# Nanobody substitutions against an archaeal HTH arsR-type domain-containing protein

Target sequence: MKHKINISQLKKYDINQKIITALADSESRSILFSIIRKGKTATDLSESLKIPLSSVYKKLSDLEDLALILVEKYMISEKGRRFKTYRSRITKAEIIIKKLEPTLRLYGK

Starting nanobody (both chains numbered sequentially, without an antibody scheme): QVQLVESVGGLVQPGDSLRLSCAASGPNFDKLIIAWFRQVPGKEREFVSHIANPILEVYADSVEGRFTISRDSAKRTVYLQMNTLAPEDTAAYYCAATENPAGLRYLPEDYDSWGQGTLVTVSS

Structure prediction before any mutation:
């Protein structure tokens, strides 16, 4: 297995930068920290946080791709539609900027 | 194919510190996510911490402020500094590794390689 050193380093930086970017977005933070203790559906989040449902789905997809949230439960309505509840995988984040590369510390269960 | 070797653990008193090391052999050390898990007999393995290059440290809530994970690329070793140890920290500690660069890695199933484990006992 051979990889260019620069490519592997870029992938690592991309993931860390994406996490920092997600934490900088206020809507993503509102979603993330509202589901630490109890799971919620996208509809619940849209209504309670007053964020358009389409934006909630996009942010949930992004947060799940970063493994910052997980699907807690899969549910099926009477009409056969799938519903999901989501929970945060982190309870706290620290971003420390002392030099060019920030340090990111995440805490979770 | 990555092989992991933990340092010898030990028997310590409450309030003591202990540093564990995990030496990794094989290619691509800098691409590894390396984690520590611990297991009390009769219970499932519990996530403690993981570190990914360049500078992502992840900790379980239970060890916040007491444990610190670090990496030395020249020595191809990851360390777990455990401070303010308590009897509830008594467990077999395992290091684990994976090359998957995505996100957070809390579950044992996320890891491809495992060390044999080392016992840490905190007496009461």
């Amino acid at each position: 297995m051979k990889h260019k050193i620069n490519i592997s380093q870029l992938k690592k930086y991309d993931i860390n930068q994406k996490i920092i970017t997600a934490l900088a977005d206020s809507e993503s933070r509102s979603i993330l920290f509202s589901i630490i203790r109890k799971g919620k559906t996208a509809t619940d989040l849209s209504e309670s946080l007053k964020i358009p449902l389409s934006s909630v789905y996009k942010k949930l997809s992004d947060l799940e791709d970063l493994a910052l949230i997980l699907v807690e439960k899969y549910m099926i309505s009477e009409k056969g539609r799938r519903f999901k509840t989501y929970r945060s995988r982190i309870t706290k984040a620290e971003i420390i900027i002392k030099k060019l590369e920030p340090t990111l510390r995440l805490y979770g269960k | 194919q990555v092989q992991l070797v933990e340092s010898v653990g030990g028997l310590v008193q409450p309030g003591d510190s202990l540093r564990l090391s995990c030496a990794a052999s094989g290619p691509n050390f800098d691409k590894l996510i390396i984690a520590w898990f611990r297991q009390v007999p009769g219970k499932e393995r519990e996530f403690v911490s993981h570190i990914a290059n360049p500078i992502l440290e992840v900790y379980a809530d239970s060890v916040e402020g007491r444990f610190t994970i670090s990496r030395d690329s020249a020595k191809r070793t990851v360390y777990l500094q455990m401070n303010t140890l308590a009897p509830e920290d008594t467990a077999a500690y395992y290091c684990a590794a994976t090359e998957n660069p995505a996100g957070l890695r809390y579950l044992p199933e996320d890891y491809d390689s495992w060390g044999q484990g080392t016992l840490v006992t905190v007496s009461s």

All structures and effects on binding described here were computed, not measured in an experiment.

## Design 1: Leu104→Ile/Tyr106→Lys

In terms of predicted binding to the target, Leu104→Ile/Tyr106→Lys made the binder inferior to its parent, the starting nanobody. In the parent's CDR3, Leu104 rested against target Ala67, while Tyr106 lay against target Arg89 and hydrogen-bonded to its backbone. The variant could not be placed reliably. Lysine may have been unwelcome beside a positively charged arginine, but the paired substitutions could not be judged separately.

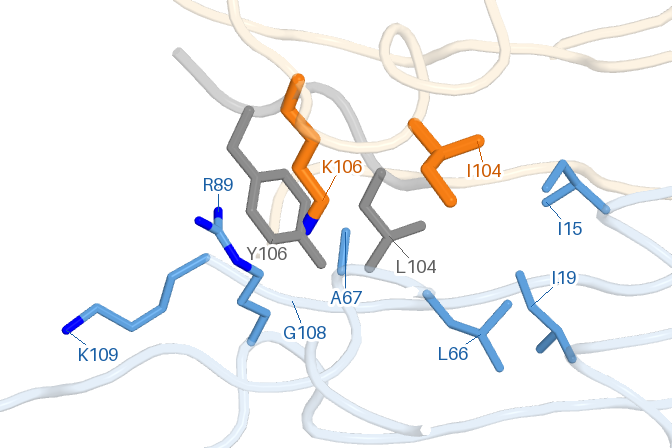
Leu104→Ile/Tyr106→Lys near target Ala67 and Arg89, with old side chains gray, new ones orange and target residues blue. Throughout, dashed lines are the polar contacts of just the one model drawn; the text goes by what most predictions agree on, which may be fewer bonds.

## Design 2: Tyr59→Gln

After Tyr59→Gln, the binder was predicted to bind more loosely. Tyr59 of CDR2 had formed backbone hydrogen bonds with target Leu106 and Gly108 and packed against target Tyr107. No dependable complex emerged with glutamine. Since glutamine offers the same backbone groups, the loss of the aromatic ring was the probable cause.

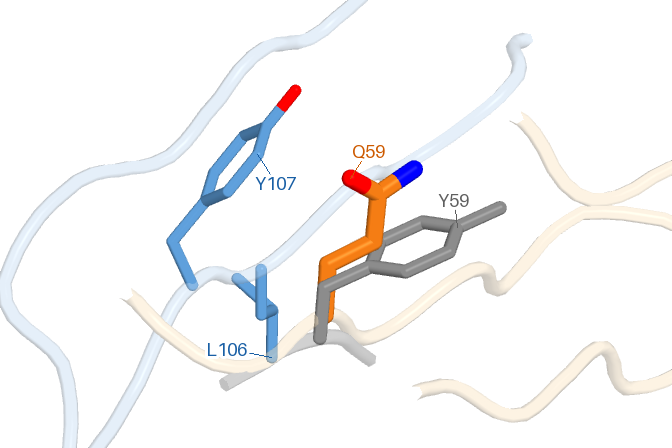
Tyr59→Gln beside target Leu106 and Tyr107.

## Design 3: Asn53→Ser/Tyr59→Gly

With Asn53→Ser/Tyr59→Gly, predicted binding weakened, and the binder's position was again uncertain. Asn53 of CDR2 had only grazed target Lys12 and Asn16. Glycine removed the ring that met target Tyr107 and may have made the pairing strand too flexible, although serine could also have contributed.

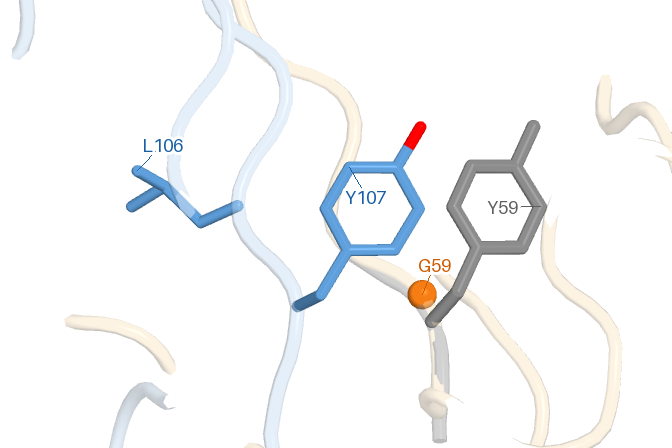
Tyr59→Gly beside target Leu106 and Tyr107.

## Design 4: Ile55→Asn/Tyr106→Val

Where Ile55→Asn/Tyr106→Val was made, the binder's computed affinity climbed. In CDR2, Ile55 had leaned on target Glu101. Asn55 gave up that contact, kept the backbone bond to target Leu104 and added a hydrogen bond from its backbone to target Asn16. Binder Asn53 also bonded to that asparagine. Val106 merely brushed target Arg89, so the new polar contacts may have outweighed the loss of the tyrosine. This design became the parent.

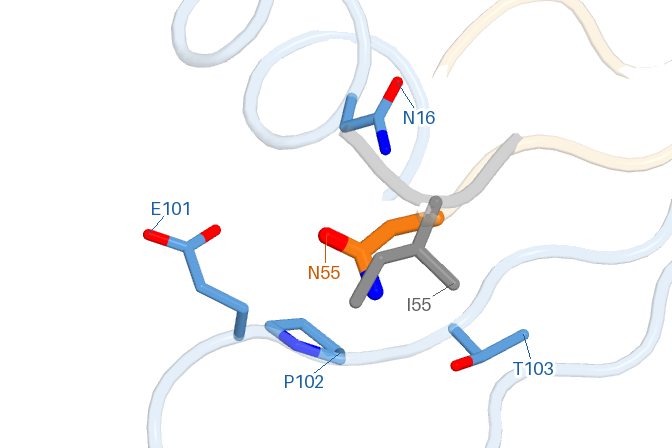
Ile55→Asn near target Asn16, Glu101, Pro102 and Thr103.

## Design 5: Leu56→Phe/Leu104→Glu

Introducing Leu56→Phe/Leu104→Glu brought a predicted decline in binding. Leu56 of CDR2 had nestled against target Leu104 and Leu106, while binder Leu104 lightly touched target Ala67, Arg89, Ile90 and Leu106. The variant had no trustworthy pose. Phenylalanine may have fitted poorly between the leucines, or glutamate may have been costly to bury on a largely nonpolar patch.

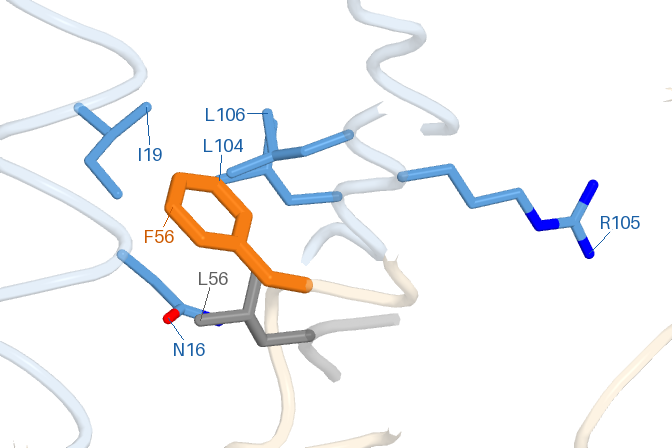
Leu56→Phe near target Asn16, Ile19, Leu104 and Leu106, with the variant laid onto the parent's pose.

## Design 6: Asn100→Lys/Gly103→Pro

As a binder of the target, the Asn100→Lys/Gly103→Pro variant was predicted to be superior to the parent. CDR3 position 100 made no lasting contact with either side chain. Gly103 had only skimmed target Ala67 and Arg89, whereas Pro103 packed against target Ile15, Ile19 and Ala67. Its ring plausibly covered this hydrophobic patch and stiffened the loop, though it was not tested alone. Binder Asn53 lost its bond to target Asn16. Both substitutions were carried forward.

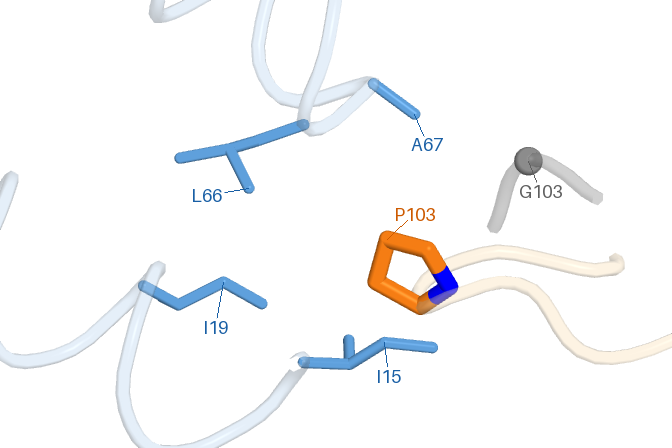
Gly103→Pro near target Ile15, Ile19, Leu66 and Ala67, with the parent laid onto the variant's pose.

## Design 7: Pro54→Ile/Glu57→Gln

After Pro54→Ile/Glu57→Gln, the binder was expected to hold the target less tightly. In CDR2, Pro54 had rested on target Tyr13, but Ile54 met target Lys12 instead. Gln57 preserved the backbone pairing with target Leu104 and Leu106, yet its neutral amide formed only a hydrogen bond to target Arg105, where glutamate had made a salt bridge. Either change could have explained the decline.

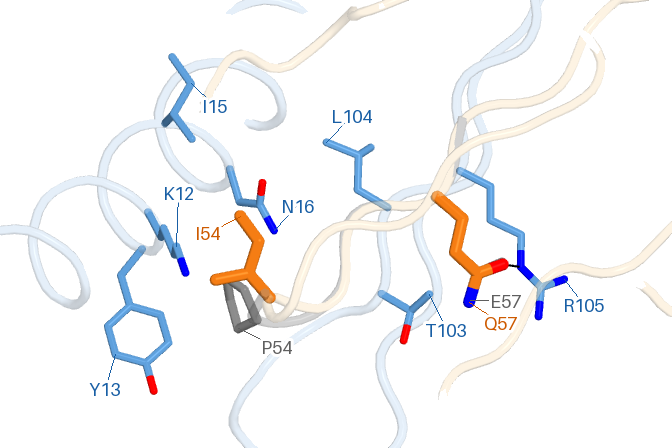
Pro54→Ile/Glu57→Gln near target Lys12, Tyr13 and Arg105.

## Design 8: Arg105→Leu

With Arg105→Leu in the binder's CDR3, modelled binding improved. Neither side chain touched the target consistently, but neighboring binder Leu104 gained a hydrogen bond from its backbone to target Arg89. The benefit therefore seemed indirect: removing a positive charge may have let the loop settle nearer that arginine. Leu105 was retained in the new parent.

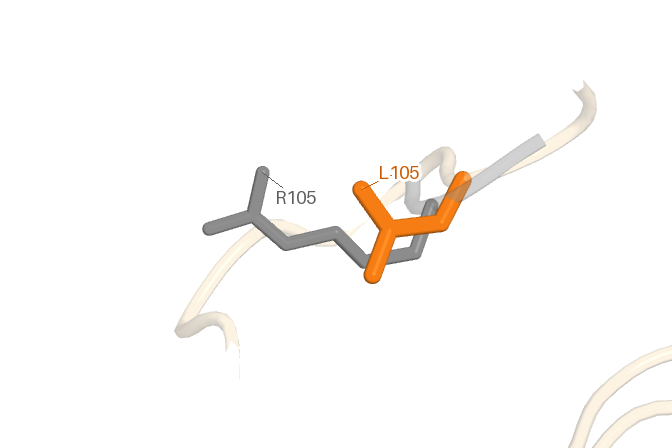
Arg105→Leu, with no target residue close enough to be drawn.

## Design 9: Glu99→Arg/Glu109→Ser

Where Glu99→Arg/Glu109→Ser was made, predicted affinity was essentially preserved. Neither CDR3 position engaged the target steadily before or after, which probably explained why so large a change in charge mattered so little. The parent was kept.

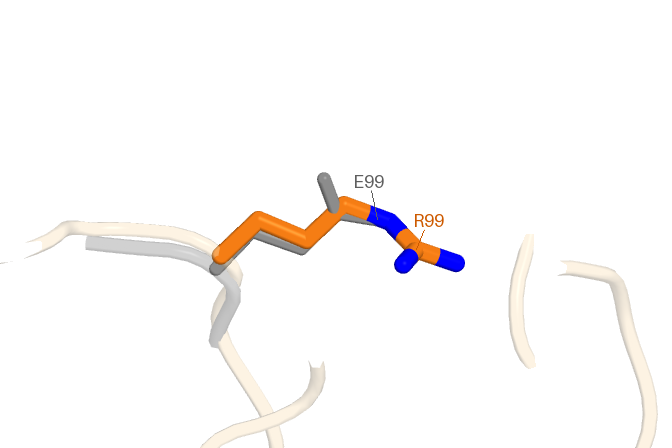
Glu99→Arg, with no target residue near enough to show.

## Design 10: Asn55→Ser/Leu56→Pro

Introducing Asn55→Ser/Leu56→Pro produced a steep decline in predicted binding and left no reliable pose. Asn55 had touched target Thr103 and bonded through its backbone to target Asn16 and Leu104, while Leu56 covered target Leu104 and Leu106. Proline lacks an amide hydrogen and restricts the backbone, so it may have distorted the strand pairing as well as removing leucine's packing. Serine's share was unknown.

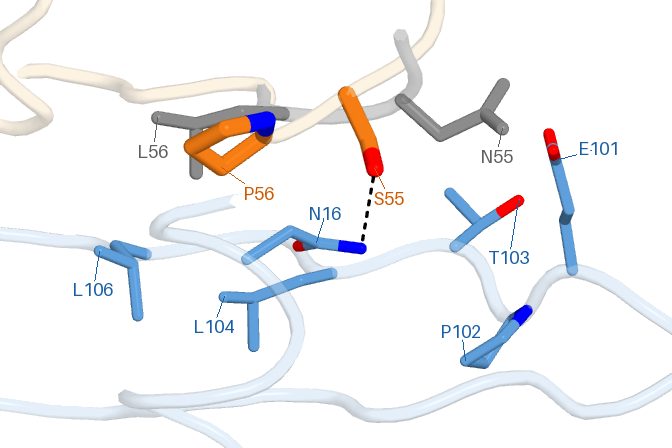
Asn55→Ser/Leu56→Pro near target Asn16, Thr103, Leu104 and Leu106.

## Design 11: Ala52→Leu/Val106→Pro

In terms of computed target binding, Ala52→Leu/Val106→Pro lifted the binder above its parent. Neither Leu52 in CDR2 nor Pro106 in CDR3 made a persistent contact, but the binder shifted. Its Asn53 regained the hydrogen bond to target Asn16, its Leu56 packed against the same residue, and framework Glu64 packed against target Lys92. Binder Asn55 left target Thr103, and framework Asp61 lost side-chain bonds to target Thr91 and Gly108. The substitutions may have acted by reshaping the loops, and both were carried forward.

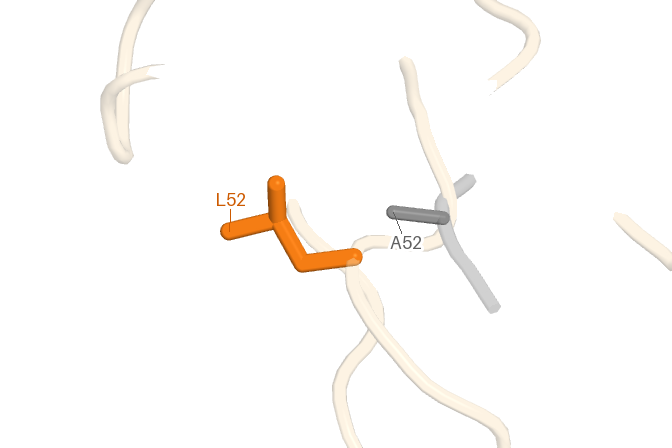
Ala52→Leu, with no target residue close enough to be drawn.

## Design 12: Pro54→Thr/Leu56→Ile

After Pro54→Thr/Leu56→Ile, the binder was predicted to bind far more loosely. Thr54 met target Ile15 in place of Tyr13, while Ile56 kept leucine's partners. The pose moved, breaking the bonds from binder Asn53 and Asn55 to target Asn16 and the backbone bond between binder Asn55 and target Leu104. Binder Asp61 recovered its side-chain bonds and binder Leu105 reached target Lys109, apparently without compensating. Proline may have been holding the CDR2 turn in shape.

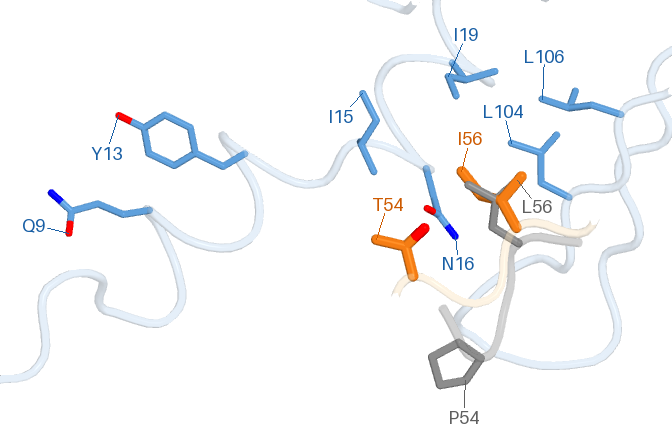
Pro54→Thr/Leu56→Ile near target Tyr13, Ile15, Asn16, Leu104 and Leu106.

## Design 13: Leu52→Tyr/Pro54→Ile

With Leu52→Tyr/Pro54→Ile, computed binding weakened sharply. Tyr52, like leucine, had no stable contact with the target, and Ile54 still lay against target Tyr13. However, binder Asn53 and Leu56 both lost hold of target Asn16, while binder Asn55 returned to target Thr103. Extra bulk at 52 or greater freedom at 54 may have disturbed the turn, though these modest contact changes did not fully explain so large a drop.

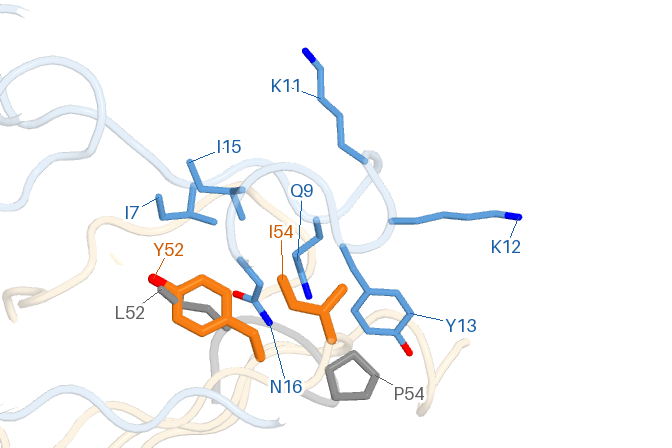
Leu52→Tyr/Pro54→Ile near target Lys12, Tyr13, Ile15 and Asn16.

## Design 14: Glu99→Arg

Where Glu99→Arg was made alone, the binder's expected affinity stayed about the same. Neither residue held a contact with the target. As in design 9, the charge at this CDR3 position appeared unimportant, and the substitution was not adopted.

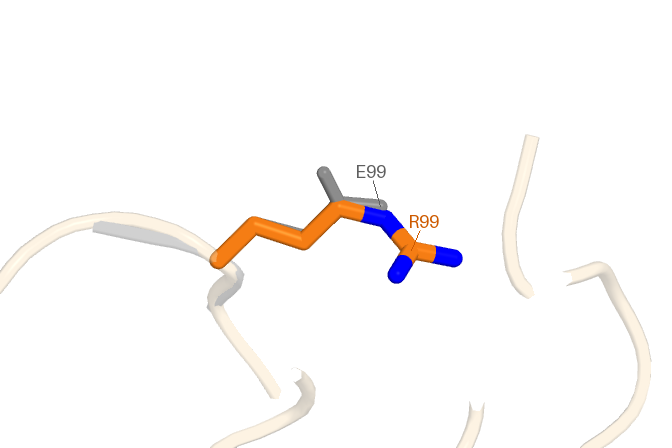
Glu99→Arg, with no target residue within drawing distance.

## Design 15: Asn53→Thr/Pro54→Thr

Introducing Asn53→Thr/Pro54→Thr gave a decline in modelled binding. Asn53 had packed against target Lys12 and Tyr13 and bonded to target Asn16, whereas Thr53 made no regular contact. Thr54 traded target Tyr13 for Ile15 and formed its own hydrogen bonds to Asn16. As the pose shifted, however, binder Asn55 lost its backbone bonds and binder Leu56 left target Asn16. The new bonds, including those regained by binder Asp61, seemed a poor exchange for the original network.

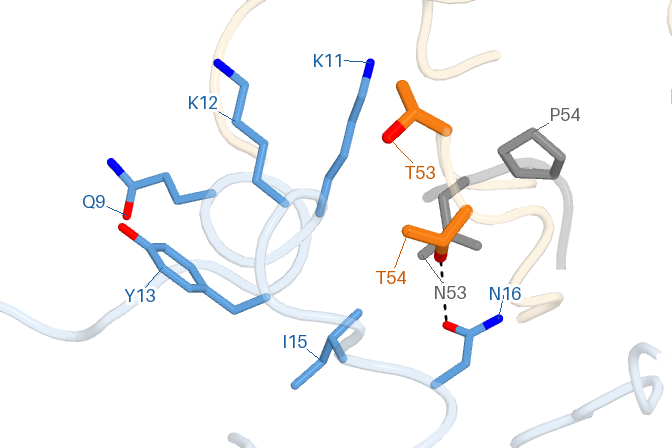
Asn53→Thr/Pro54→Thr near target Lys12, Tyr13, Ile15 and Asn16.

## Design 16: Tyr59→Phe/Leu104→Trp

In modelled binding to the target, Tyr59→Phe/Leu104→Trp left the binder inferior to the parent. Phe59 kept the backbone pairing and the contact with target Tyr107, and also touched target Arg105. Trp104 spread beyond leucine's partners, target Ala67 and Leu106, onto Arg89, Ile90, Tyr107 and Gly108. The binder shifted, restoring the side-chain bonds of its Asp61 but pulling its Leu105 off target Arg89 and Gly108. The indole may have crowded its neighbor out, although a cost from losing the tyrosine hydroxyl could not be excluded.

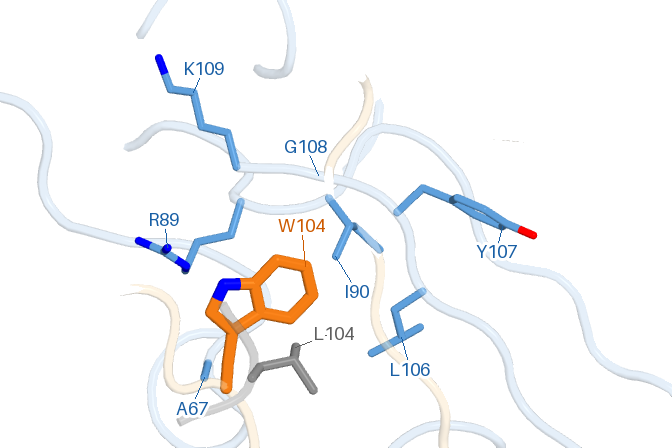
Leu104→Trp near target Ala67, Arg89, Ile90, Leu106, Tyr107 and Gly108.

## Design 17: Leu56→Ile/Leu105→Ile

After Leu56→Ile/Leu105→Ile, the binder was expected to bind less firmly. Ile105 touched target Arg89 and Gly108 just as leucine had. Ile56 kept target Asn16 and Leu104 but no longer reached target Leu106. Branching closer to the backbone may have impaired the fit, though the evidence was mixed, since Ile56 had kept that contact in design 12.

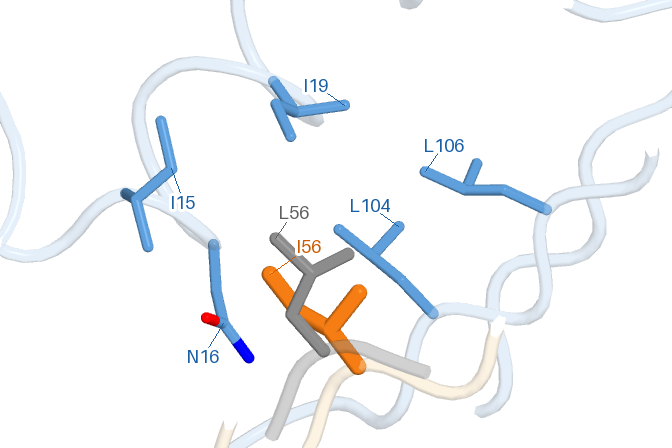
Leu56→Ile near target Asn16, Ile19, Leu104 and Leu106.

## Design 18: Asn53→Tyr

With Asn53→Tyr, predicted binding fell. The ring packed against target Lys12 and Ile15, but the contact with target Tyr13 and the hydrogen bond to target Asn16 disappeared. Binder Leu56 also left target Asn16, and binder Val58 left target Leu106, while binder Asp61 regained its side-chain bonds. This lone substitution suggested that a compact amide suited the site better than a large ring.

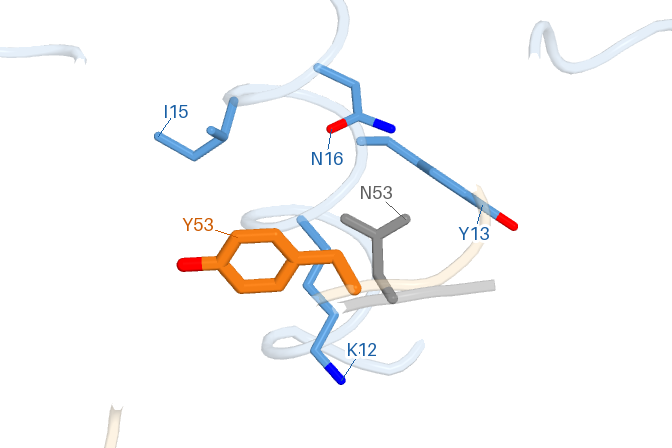
Asn53→Tyr near target Lys12, Tyr13, Ile15 and Asn16.

## Design 19: Ile33→Gln

Where Ile33→Gln was made, computed affinity was largely unchanged. This CDR1 position had no sustained target contact with either side chain. Binder Val58 lost its packing against target Leu106, seemingly at little cost. The parent was kept.

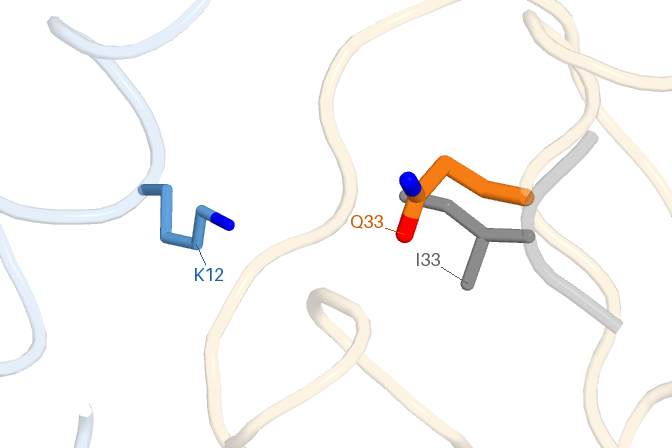
Ile33→Gln near target Lys12.

## The resulting nanobody

Design 11 was the best overall, with a confidently modelled interface and far better predicted binding than the starting nanobody. Relative to the start, it carried Ala52→Leu/Ile55→Asn/Asn100→Lys/Gly103→Pro/Arg105→Leu/Tyr106→Pro.

Final sequence: QVQLVESVGGLVQPGDSLRLSCAASGPNFDKLIIAWFRQVPGKEREFVSHILNPNLEVYADSVEGRFTISRDSAKRTVYLQMNTLAPEDTAAYYCAATEKPAPLLPLPEDYDSWGQGTLVTVSS

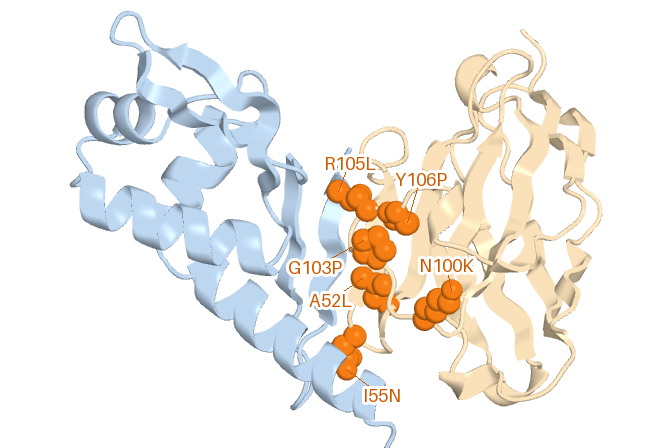
The whole final complex, with the target pale blue, the binder pale orange and side chains that differ from the start as orange spheres.

## What the predictions favored

The predictions favored a CDR2 whose backbone, at Asn55, Glu57 and Tyr59, paired with the target strand at Leu104, Leu106 and Gly108, with framework Asp61 continuing the pairing. Along this strand, the binder did best with leucine at 56 against the target's leucines, an acidic residue at 57 facing target Arg105, and tyrosine at 59 against target Tyr107. Framework Glu64 added a salt bridge to target Lys92, although it was never varied.

At the target helix bearing Tyr13 and Asn16, the preferred turn was binder Asn53, Pro54 and Asn55, combining a rigid ring with hydrogen bonds. In CDR3, the predictions favored moderately sized nonpolar residues: Pro103 toward target Ile15, Ile19 and Ala67, Leu104 on target Ala67 and Leu106, and Leu105 beside target Arg89. Binder Leu52 and Pro106 may have helped indirectly, whereas the substitutions at 33, 99 and 109 made little difference.

The models argued against removing the ring at 59, placing a bulky ring at 53 or keeping arginine at 105. Every design that replaced binder Pro54, Leu56 or Leu104 also fared worse, though always alongside another substitution. Extra contacts from Trp104 or Asp61 did not ensure a gain, and the predictions favored keeping CDR2 seated against both target Asn16 and the target strand.